Reshaping a minibinder against a Ceceduovirus head vertex protein

The target was the Ceceduovirus head vertex protein, or possibly one domain of it: MEMKSSEIHKKITEKREALIQNALNFVYEYLLKKTNDYNVTVSIPNDIIPTEIRPALIERLVKDGYGVSWSKSNDMYSSYTRLVVVINE

The starting design was an 89-residue minibinder: SYEELAARAEDAVRRIQREGRGKKSADEVAAEVERAARRILRESGIGDFSARAETTVLPINGSTWLPVQLKARDARGREVVEVESYRRQ

The predicted pose of the binder on its target:
Amino acid sequence: MEMKSSEIHKKITEKREALIQNALNFVYEYLLKKTNDYNVTVSIPNDIIPTEIRPALIERLVKDGYGVSWSKSNDMYSSYTRLVVVINE
Amino acid sequence: SYEELAARAEDAVRRIQREGRGKKSADEVAAEVERAARRILRESGIGDFSARAETTVLPINGSTWLPVQLKARDARGREVVEVESYRRQ
């Protein structure tokens, strides 16, 4: 049985939303571990946050009042990516 | 290392963005970020490079945001550092 286009679109949307929510929950758990510091910087493992959802994750965090930044560096043989979420901004 | 450079650049972007919020134009923030990035890269011994920063002021859901993007490239055009930071205005 073939899926209709509308069914595939719905499933993709649901999967994307689940990925975003999972990433948000992970960020919140990390932040809650830092109960004694208003200027908390959290580095989040890159494998938790798929690249395709990063803009949506950032938008939601900033809407909730967090400062959010990320950085990327490249040397000759490797790259490094870091996501930072800040509570007191 | 380039990882340390990116971390230093990210910290500078966040500080300049935070300190300029409500006080400085997007152009003033971008200029300060560029100057900070150039100083960091020069101190790290990277010879030939270029660094450019951009900011805009975006209205999102009744709030105003100040996204800052910084990109730095070596003389061969390879991107060595990229930073993006988002704050409520």

The site centred on the target strand running from Gly67 to Asp75, which paired with the binder's fourth strand. The binder's first helix lay across the adjoining sheet, at target Tyr80, Arg82 and Val84, while target Ile58 and Val62 offered a hydrophobic patch to one side. All structures and binding changes here were computed, and none was measured in the lab. Each mutant was built on the running best and compared with it.

We began with glutamate 10 to tyrosine and glutamate 82 to tyrosine. Binder Glu10 hydrogen-bonded to target Ser69 and Ser71 and formed a salt bridge with Arg82, while binder Glu82 lay against target Trp70. Our model suggested that the pair hindered recognition of the target. No reliable complex emerged. Either ring may have been too bulky, and the salt bridge was forfeited too.

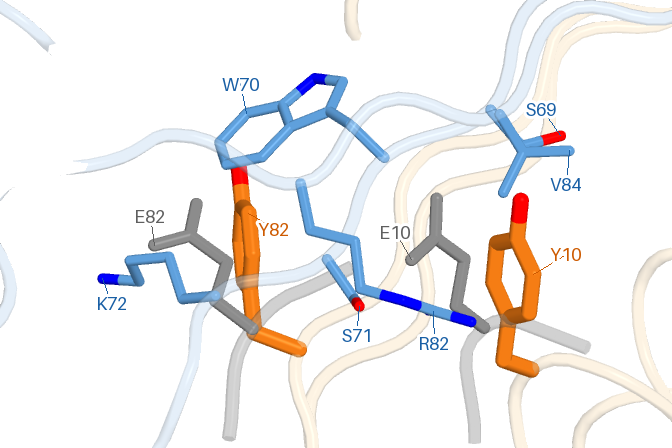
Glutamates 10 and 82 to tyrosine near target Ser69, Trp70 and Arg82, with old side chains gray, new ones orange and target residues blue. Throughout, dashed lines are the polar contacts of just the one model drawn; the discussion ignores those that don't recur across predictions.

Next came alanine 6 to serine, at a helix position that grazed target Ser71, Lys72 and Ser73. Predicted affinity diminished versus the running best. The binder's placement became uncertain, perhaps because serine favors a helix less than alanine does.

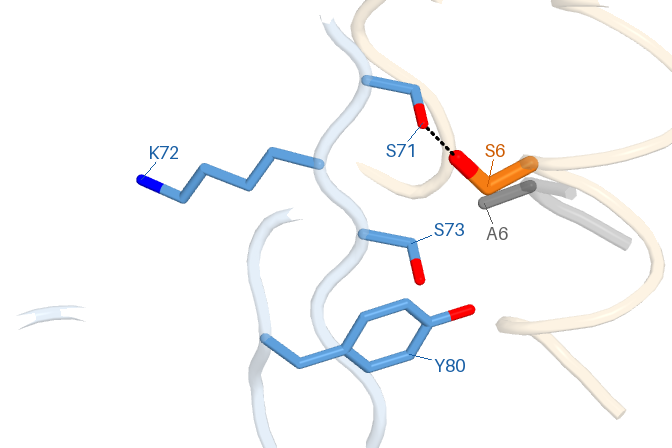
Alanine 6 to serine, with target Ser71, Lys72 and Ser73.

Glutamate 3 to proline came with arginine 21 to tryptophan. Glu3 rested on target Tyr80, and Arg21 hydrogen-bonded to the backbone of target Glu89. Here was the deal with this mutant: it was predicted to bind worse. The model could not settle on a pose. Proline might have disturbed the start of the helix, or tryptophan might have been a poor substitute for a flexible polar chain.

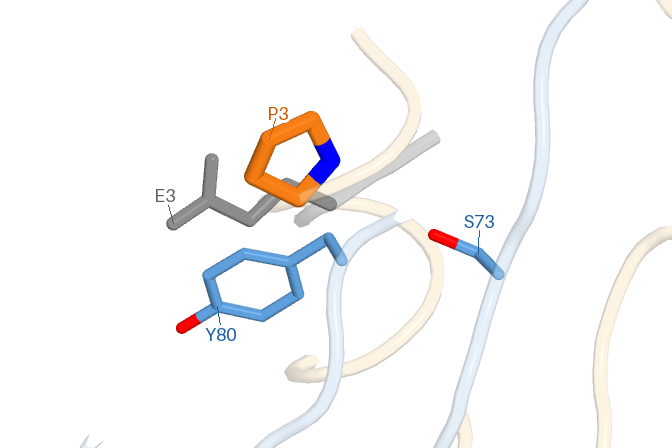
Glutamate 3 to proline, with target Ser73 and Tyr80.

Glutamate 79 to aspartate shortened a loop residue whose backbone hydrogen-bonded to target Asn74. The computed verdict was essentially unchanged binding, and Glu79 stayed. Aspartate only brushed Asn74, suggesting that this bond contributed little.

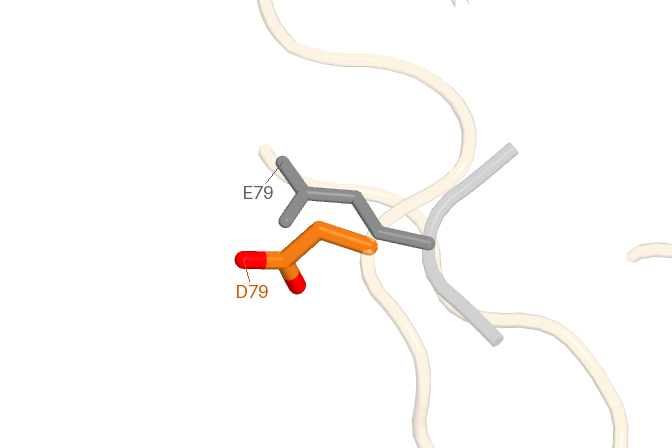
Glutamate 79 to aspartate, with no target residue near enough to draw.

Valine 83 to methionine altered a fourth-strand residue in faint contact with target Trp70 and Ser71. The model classed this mutant as affinity-lowering. It gave no dependable pose, possibly because beta-branched valine supported the pairing strand better than long, flexible methionine.

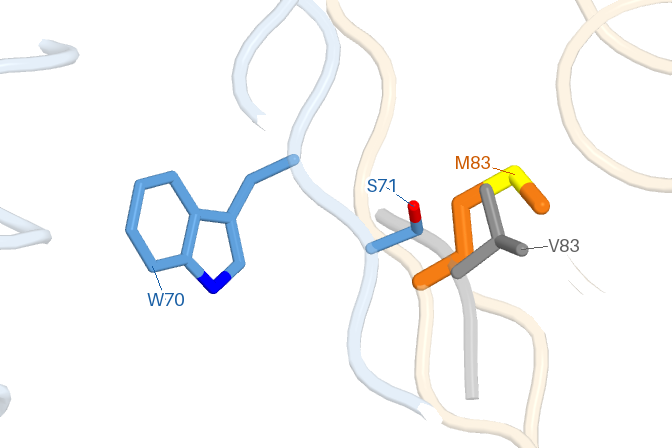
Valine 83 to methionine, with target Trp70 and Ser71.

One mutant combined alanine 6 to glutamine, tryptophan 65 to phenylalanine, glutamate 79 to tyrosine and arginine 88 to threonine. Ala6 sat near target Ser73, Trp65 leaned on Val62, Glu79 bonded to Asn74, and Arg88 skimmed Gly65. Introducing all four gave a steep decline in predicted binding. No clear complex formed. Crowding at position 6 or reduced coverage of Val62 could have contributed, but neither was tested alone.

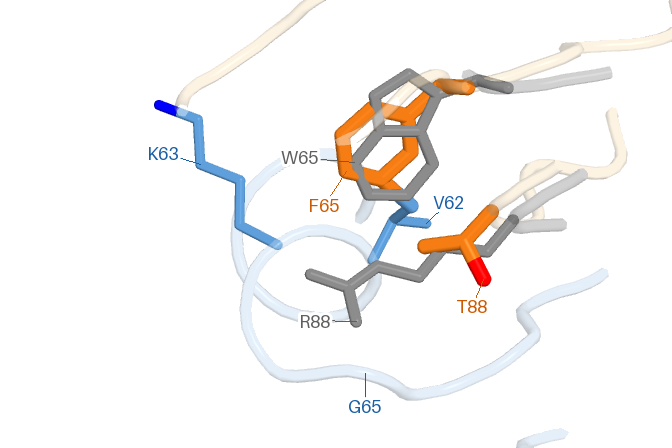
Tryptophan 65 to phenylalanine and arginine 88 to threonine, with target Val62, Lys63 and Gly65.

Glutamate 84 to isoleucine was paired with serine 85 to proline. Glu84 made a backbone hydrogen bond with target Trp70, and Ser85 touched Ser69. Our model suggested that these mutations severely hindered recognition, leaving no trustworthy pose. Proline was the likelier cause, since it lacks an amide hydrogen and distorts strands, though isoleucine could not be cleared.

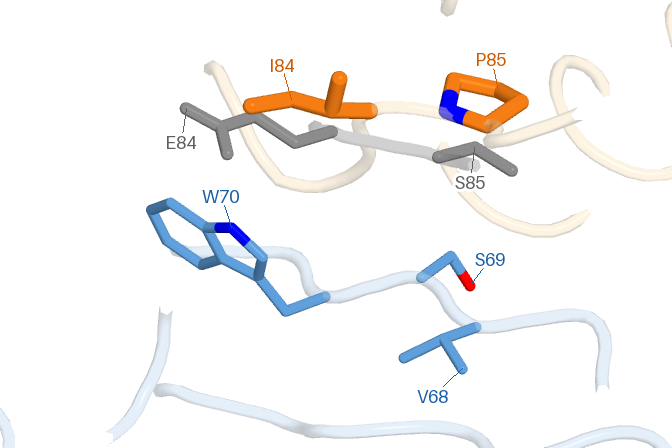
Glutamate 84 to isoleucine and serine 85 to proline, laid onto the earlier pose beside target Val68, Ser69 and Trp70.

Glutamate 10 to glutamine neutralized the residue that bonded to target Ser69, Ser71 and Arg82. Predicted affinity improved, making this the running best. Gln10 gave up the salt bridge but hydrogen-bonded to all those side chains and to the backbones of Ser69 and Arg82. An amide both donates and accepts hydrogen bonds, which probably suited this polar spot better than a carboxylate that only accepts.

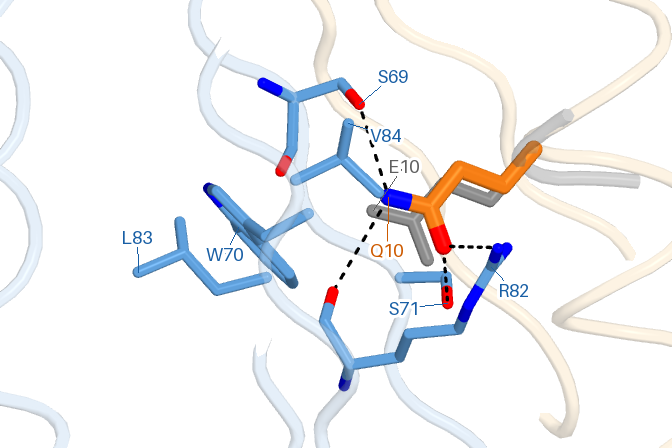
Glutamate 10 to glutamine, with target Ser69, Ser71 and Arg82.

Then came alanine 6 to lysine, glutamine 10 to histidine, arginine 21 to leucine and glutamate 84 to aspartate. Ala6 now lay against target Ser73, Gln10 held its network, Arg21 just reached Glu89, and Glu84 bonded to Trp70. This mutant was expected to bind far worse. Its pose was unresolved. Histidine may have been unable to reproduce glutamine's bonds, but any of the mutations could have shared responsibility.

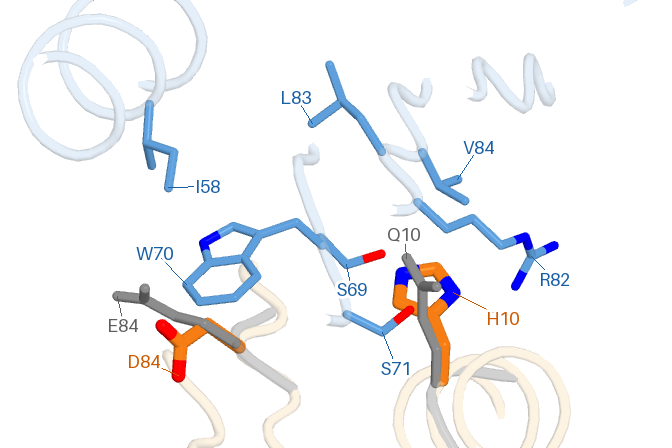
Glutamine 10 to histidine and glutamate 84 to aspartate, laid onto the earlier pose near target Ser69, Trp70 and Arg82.

Glutamate 3 to phenylalanine and aspartate 11 to glutamine replaced a contact with target Tyr80 and a salt bridge with target Arg82. The verdict was reduced predicted binding. Phe3 touched both Tyr80 and Arg82, and binder Arg14 gained a salt bridge with Glu89, but Gln11 held nothing steadily. Binder Ala7 lost its hold on Arg82, and Gln10 its bond to that residue's backbone. Asp11 may have been keeping Arg82 in position, or the new ring may have displaced it.

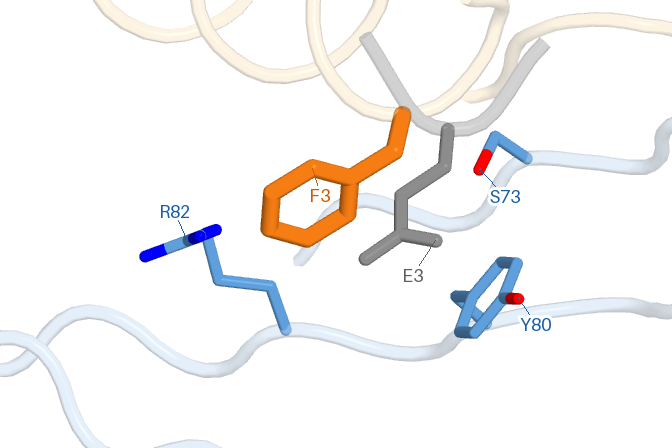
Glutamate 3 to phenylalanine, with target Ser73, Tyr80 and Arg82.

Another mutant carried glutamine 10 to isoleucine, isoleucine 60 to phenylalanine, asparagine 61 to aspartate and serine 85 to aspartate. Gln10 anchored the polar network, Ile60 touched target Val62 and Lys63, Asn61 bonded to the Lys63 backbone, and Ser85 met Ser69. The set was computed to be affinity-lowering. Ile10 retained only a contact with Ser69, Phe60 only Lys63, and Asp61 nothing steady, while binder Ala7 let go of Arg82. New hydrogen bonds from binder Asp85 and Arg87 to Ser69 apparently could not compensate.

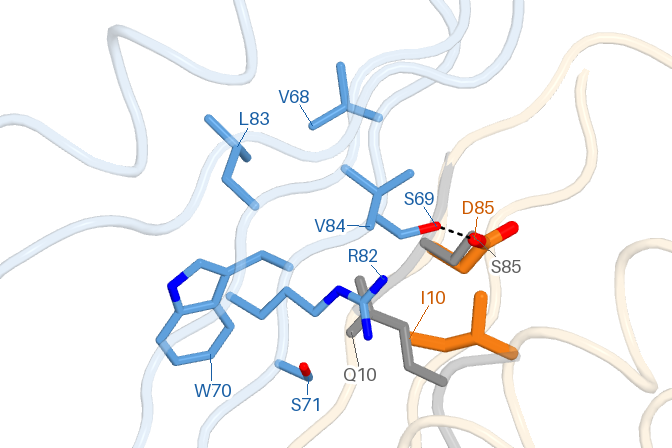
Glutamine 10 to isoleucine and serine 85 to aspartate, with target Ser69, Ser71 and Arg82.

Glutamate 3 to arginine came with glutamate 82 to serine. Glu3 lay on target Tyr80, while Glu82 touched Trp70 and paired with the Lys72 backbone. Introducing both gave an improvement in modelled binding and a new running best. Arg3 stayed on Tyr80, and Ser82 kept the backbone bond but left Trp70. Arginine can interact favorably with an aromatic ring, and serine may have eased crowding, but the credit could not be divided.

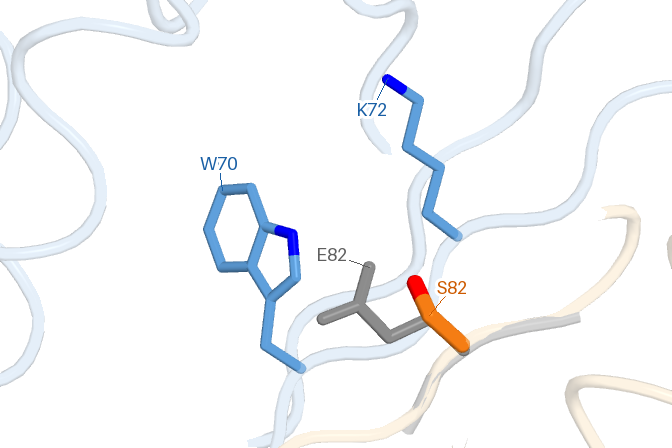
Glutamate 82 to serine, with target Trp70 and Lys72.

Tyrosine 2 to arginine replaced a ring resting on target Asp75. Our model suggested that this hindered recognition. Yet Arg2 still touched Asp75 and added hydrogen bonds with Ser73 and Asn74, so the contacts did not explain the result.

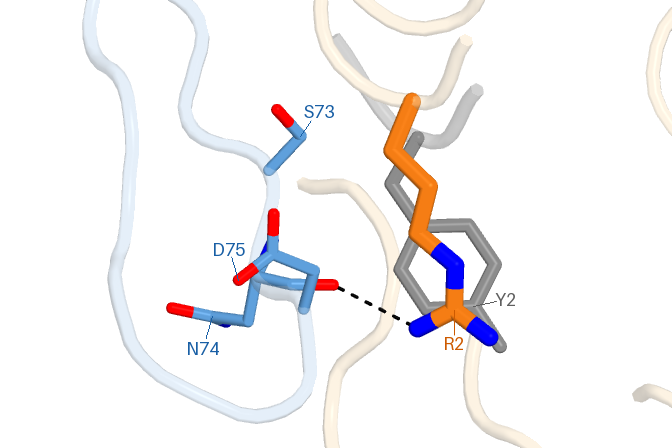
Tyrosine 2 to arginine, with target Ser73, Asn74 and Asp75.

Tyrosine 2 to phenylalanine was tried with arginine 21 to glutamine. Tyr2 met target Asp75, and Arg21 by now formed a salt bridge with Glu89. Expected affinity fell below the running best. Phe2 preserved its contact, whereas Gln21 had no stable partner. The lost charge pair was a plausible cause, though the missing hydroxyl might also have mattered.

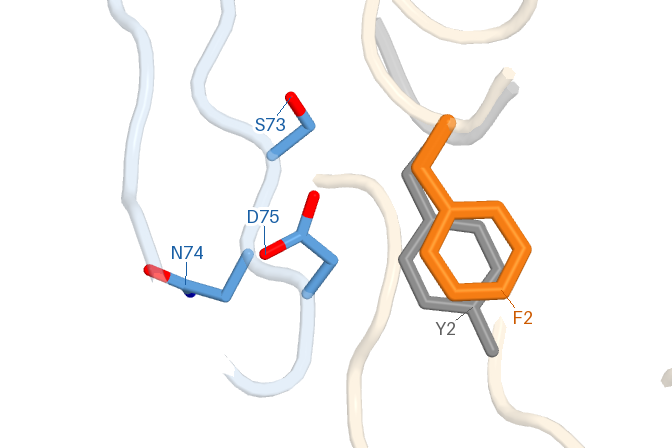
Tyrosine 2 to phenylalanine, with target Ser73, Asn74 and Asp75.

Tyrosine 2 to histidine and arginine 87 to tyrosine changed the contact with target Asp75 and another salt bridge with Glu89. Here the deal was that the mutant was predicted to bind much worse. With no convincing pose, the smaller ring at position 2 and the new ring at 87 both remained suspects.

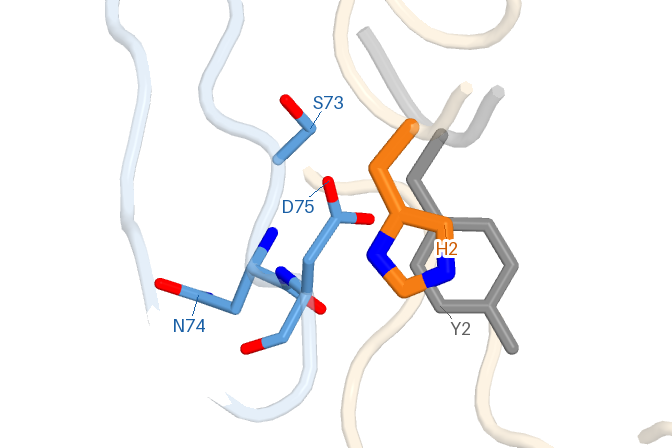
Tyrosine 2 to histidine, laid onto the earlier pose beside target Ser73, Asn74 and Asp75.

Glutamate 32 to alanine changed a second-helix residue with no lasting target contact. The modelled verdict was roughly unchanged binding, and the mutation was not kept. Ala32 likewise stayed clear of the target, and binder Gln10 lost some packing against Ser69 at little apparent cost.

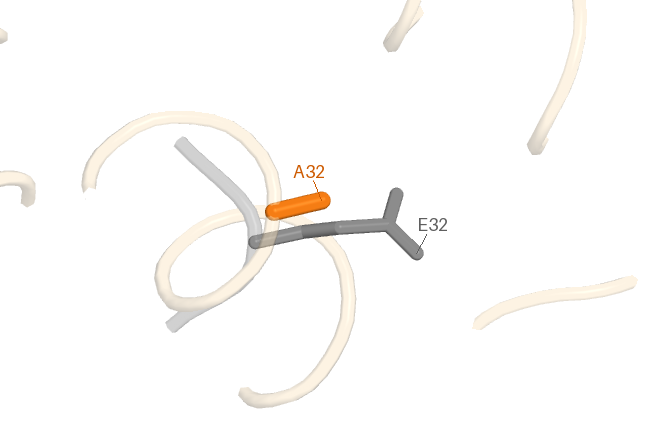
Glutamate 32 to alanine, with no target residue near enough to draw.

Arginine 14 to isoleucine altered a residue lying on target Ser69 and Val84. The model marked it as affinity-enhancing, and it became the running best. Ile14 kept those contacts, and binder Arg87 gained one with target Val86. A hydrophobic side chain probably suited Val84 better, and it removed a positive charge that had sat near target Arg82 in the starting design.

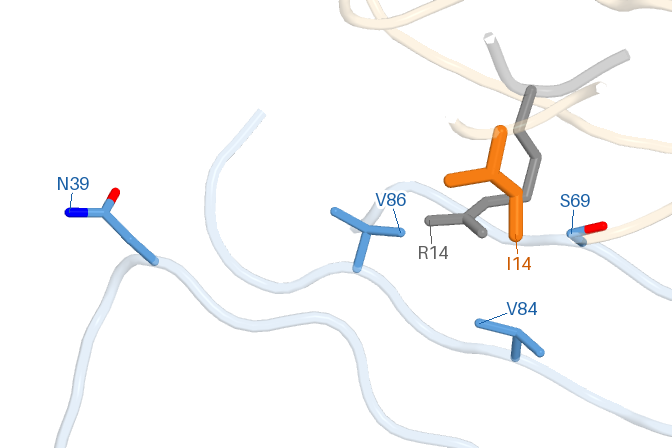
Arginine 14 to isoleucine, with target Ser69, Val84 and Val86.

Serine 1 to glycine, glutamate 54 to glutamine, lysine 71 to asparagine and arginine 87 to glutamine came together. Only Arg87 steadily engaged the target, at Val86 and through its salt bridge with Glu89. Introducing the set improved predicted binding, and it was carried forward. Gln87 lay against target Gly67 instead, binder Arg18 reached Val86, and the other new residues remained out of contact. Repacking at this end may have helped, but no mutation was isolated.

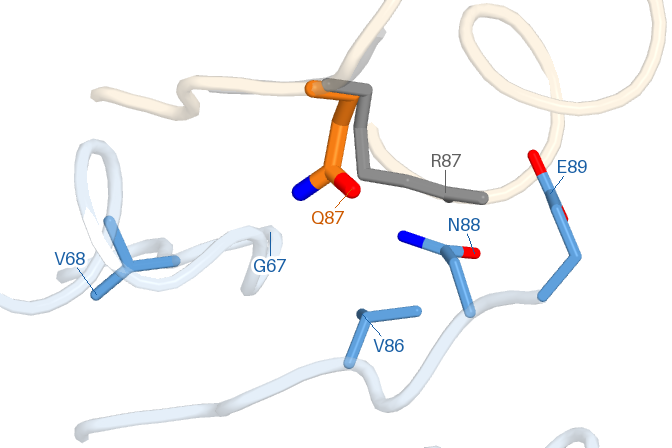
Arginine 87 to glutamine, with target Gly67, Val86 and Glu89.

That mutant was the overall best, with a confidently modelled interface and far better predicted binding than the start. It carried Gly1, Arg3, Gln10, Ile14, Gln54, Asn71, Ser82 and Gln87: GYRELAARAQDAVIRIQREGRGKKSADEVAAEVERAARRILRESGIGDFSARAQTTVLPINGSTWLPVQLNARDARGREVVSVESYQRQ

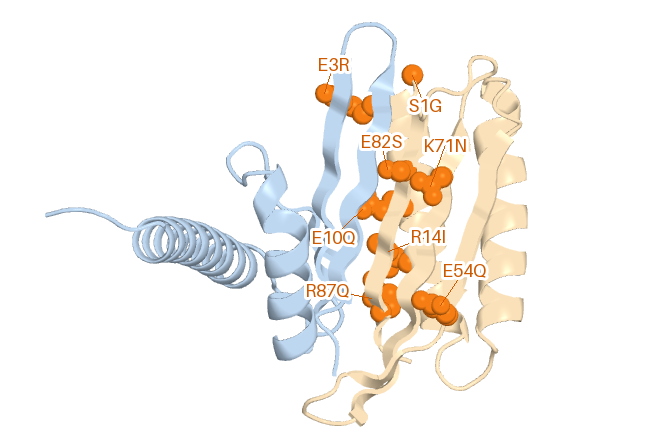
The final complex, target pale blue and binder pale orange, with side chains that differ from the start as orange spheres.

What did this target want? The predictions favored an intact binder strand, with positions 80, 82, 84 and 86 pairing with the backbones of target Asn74, Lys72, Trp70 and Val68. On the helix, they favored an amide at 10 for target Ser69, Ser71 and Arg82, a hydrophobic side chain at 14 over Val84, and a small alanine at 6. The best design also kept aromatic Trp65 and Tyr86 against target Val62, Tyr2 on Asp75, and Asp11 and Arg21 opposite the charges of Arg82 and Glu89, although evidence for these was less direct. Arg3 and Ser82 were favored as a pair.

The predictions argued against serine at 6, methionine at 83 and arginine at 2. Prolines in the contacting helix or strand, and rings or a hydrophobic side chain at 10, also fared poorly, though always alongside other mutations. Extra hydrogen bonds or salt bridges did not in themselves guarantee better predicted binding.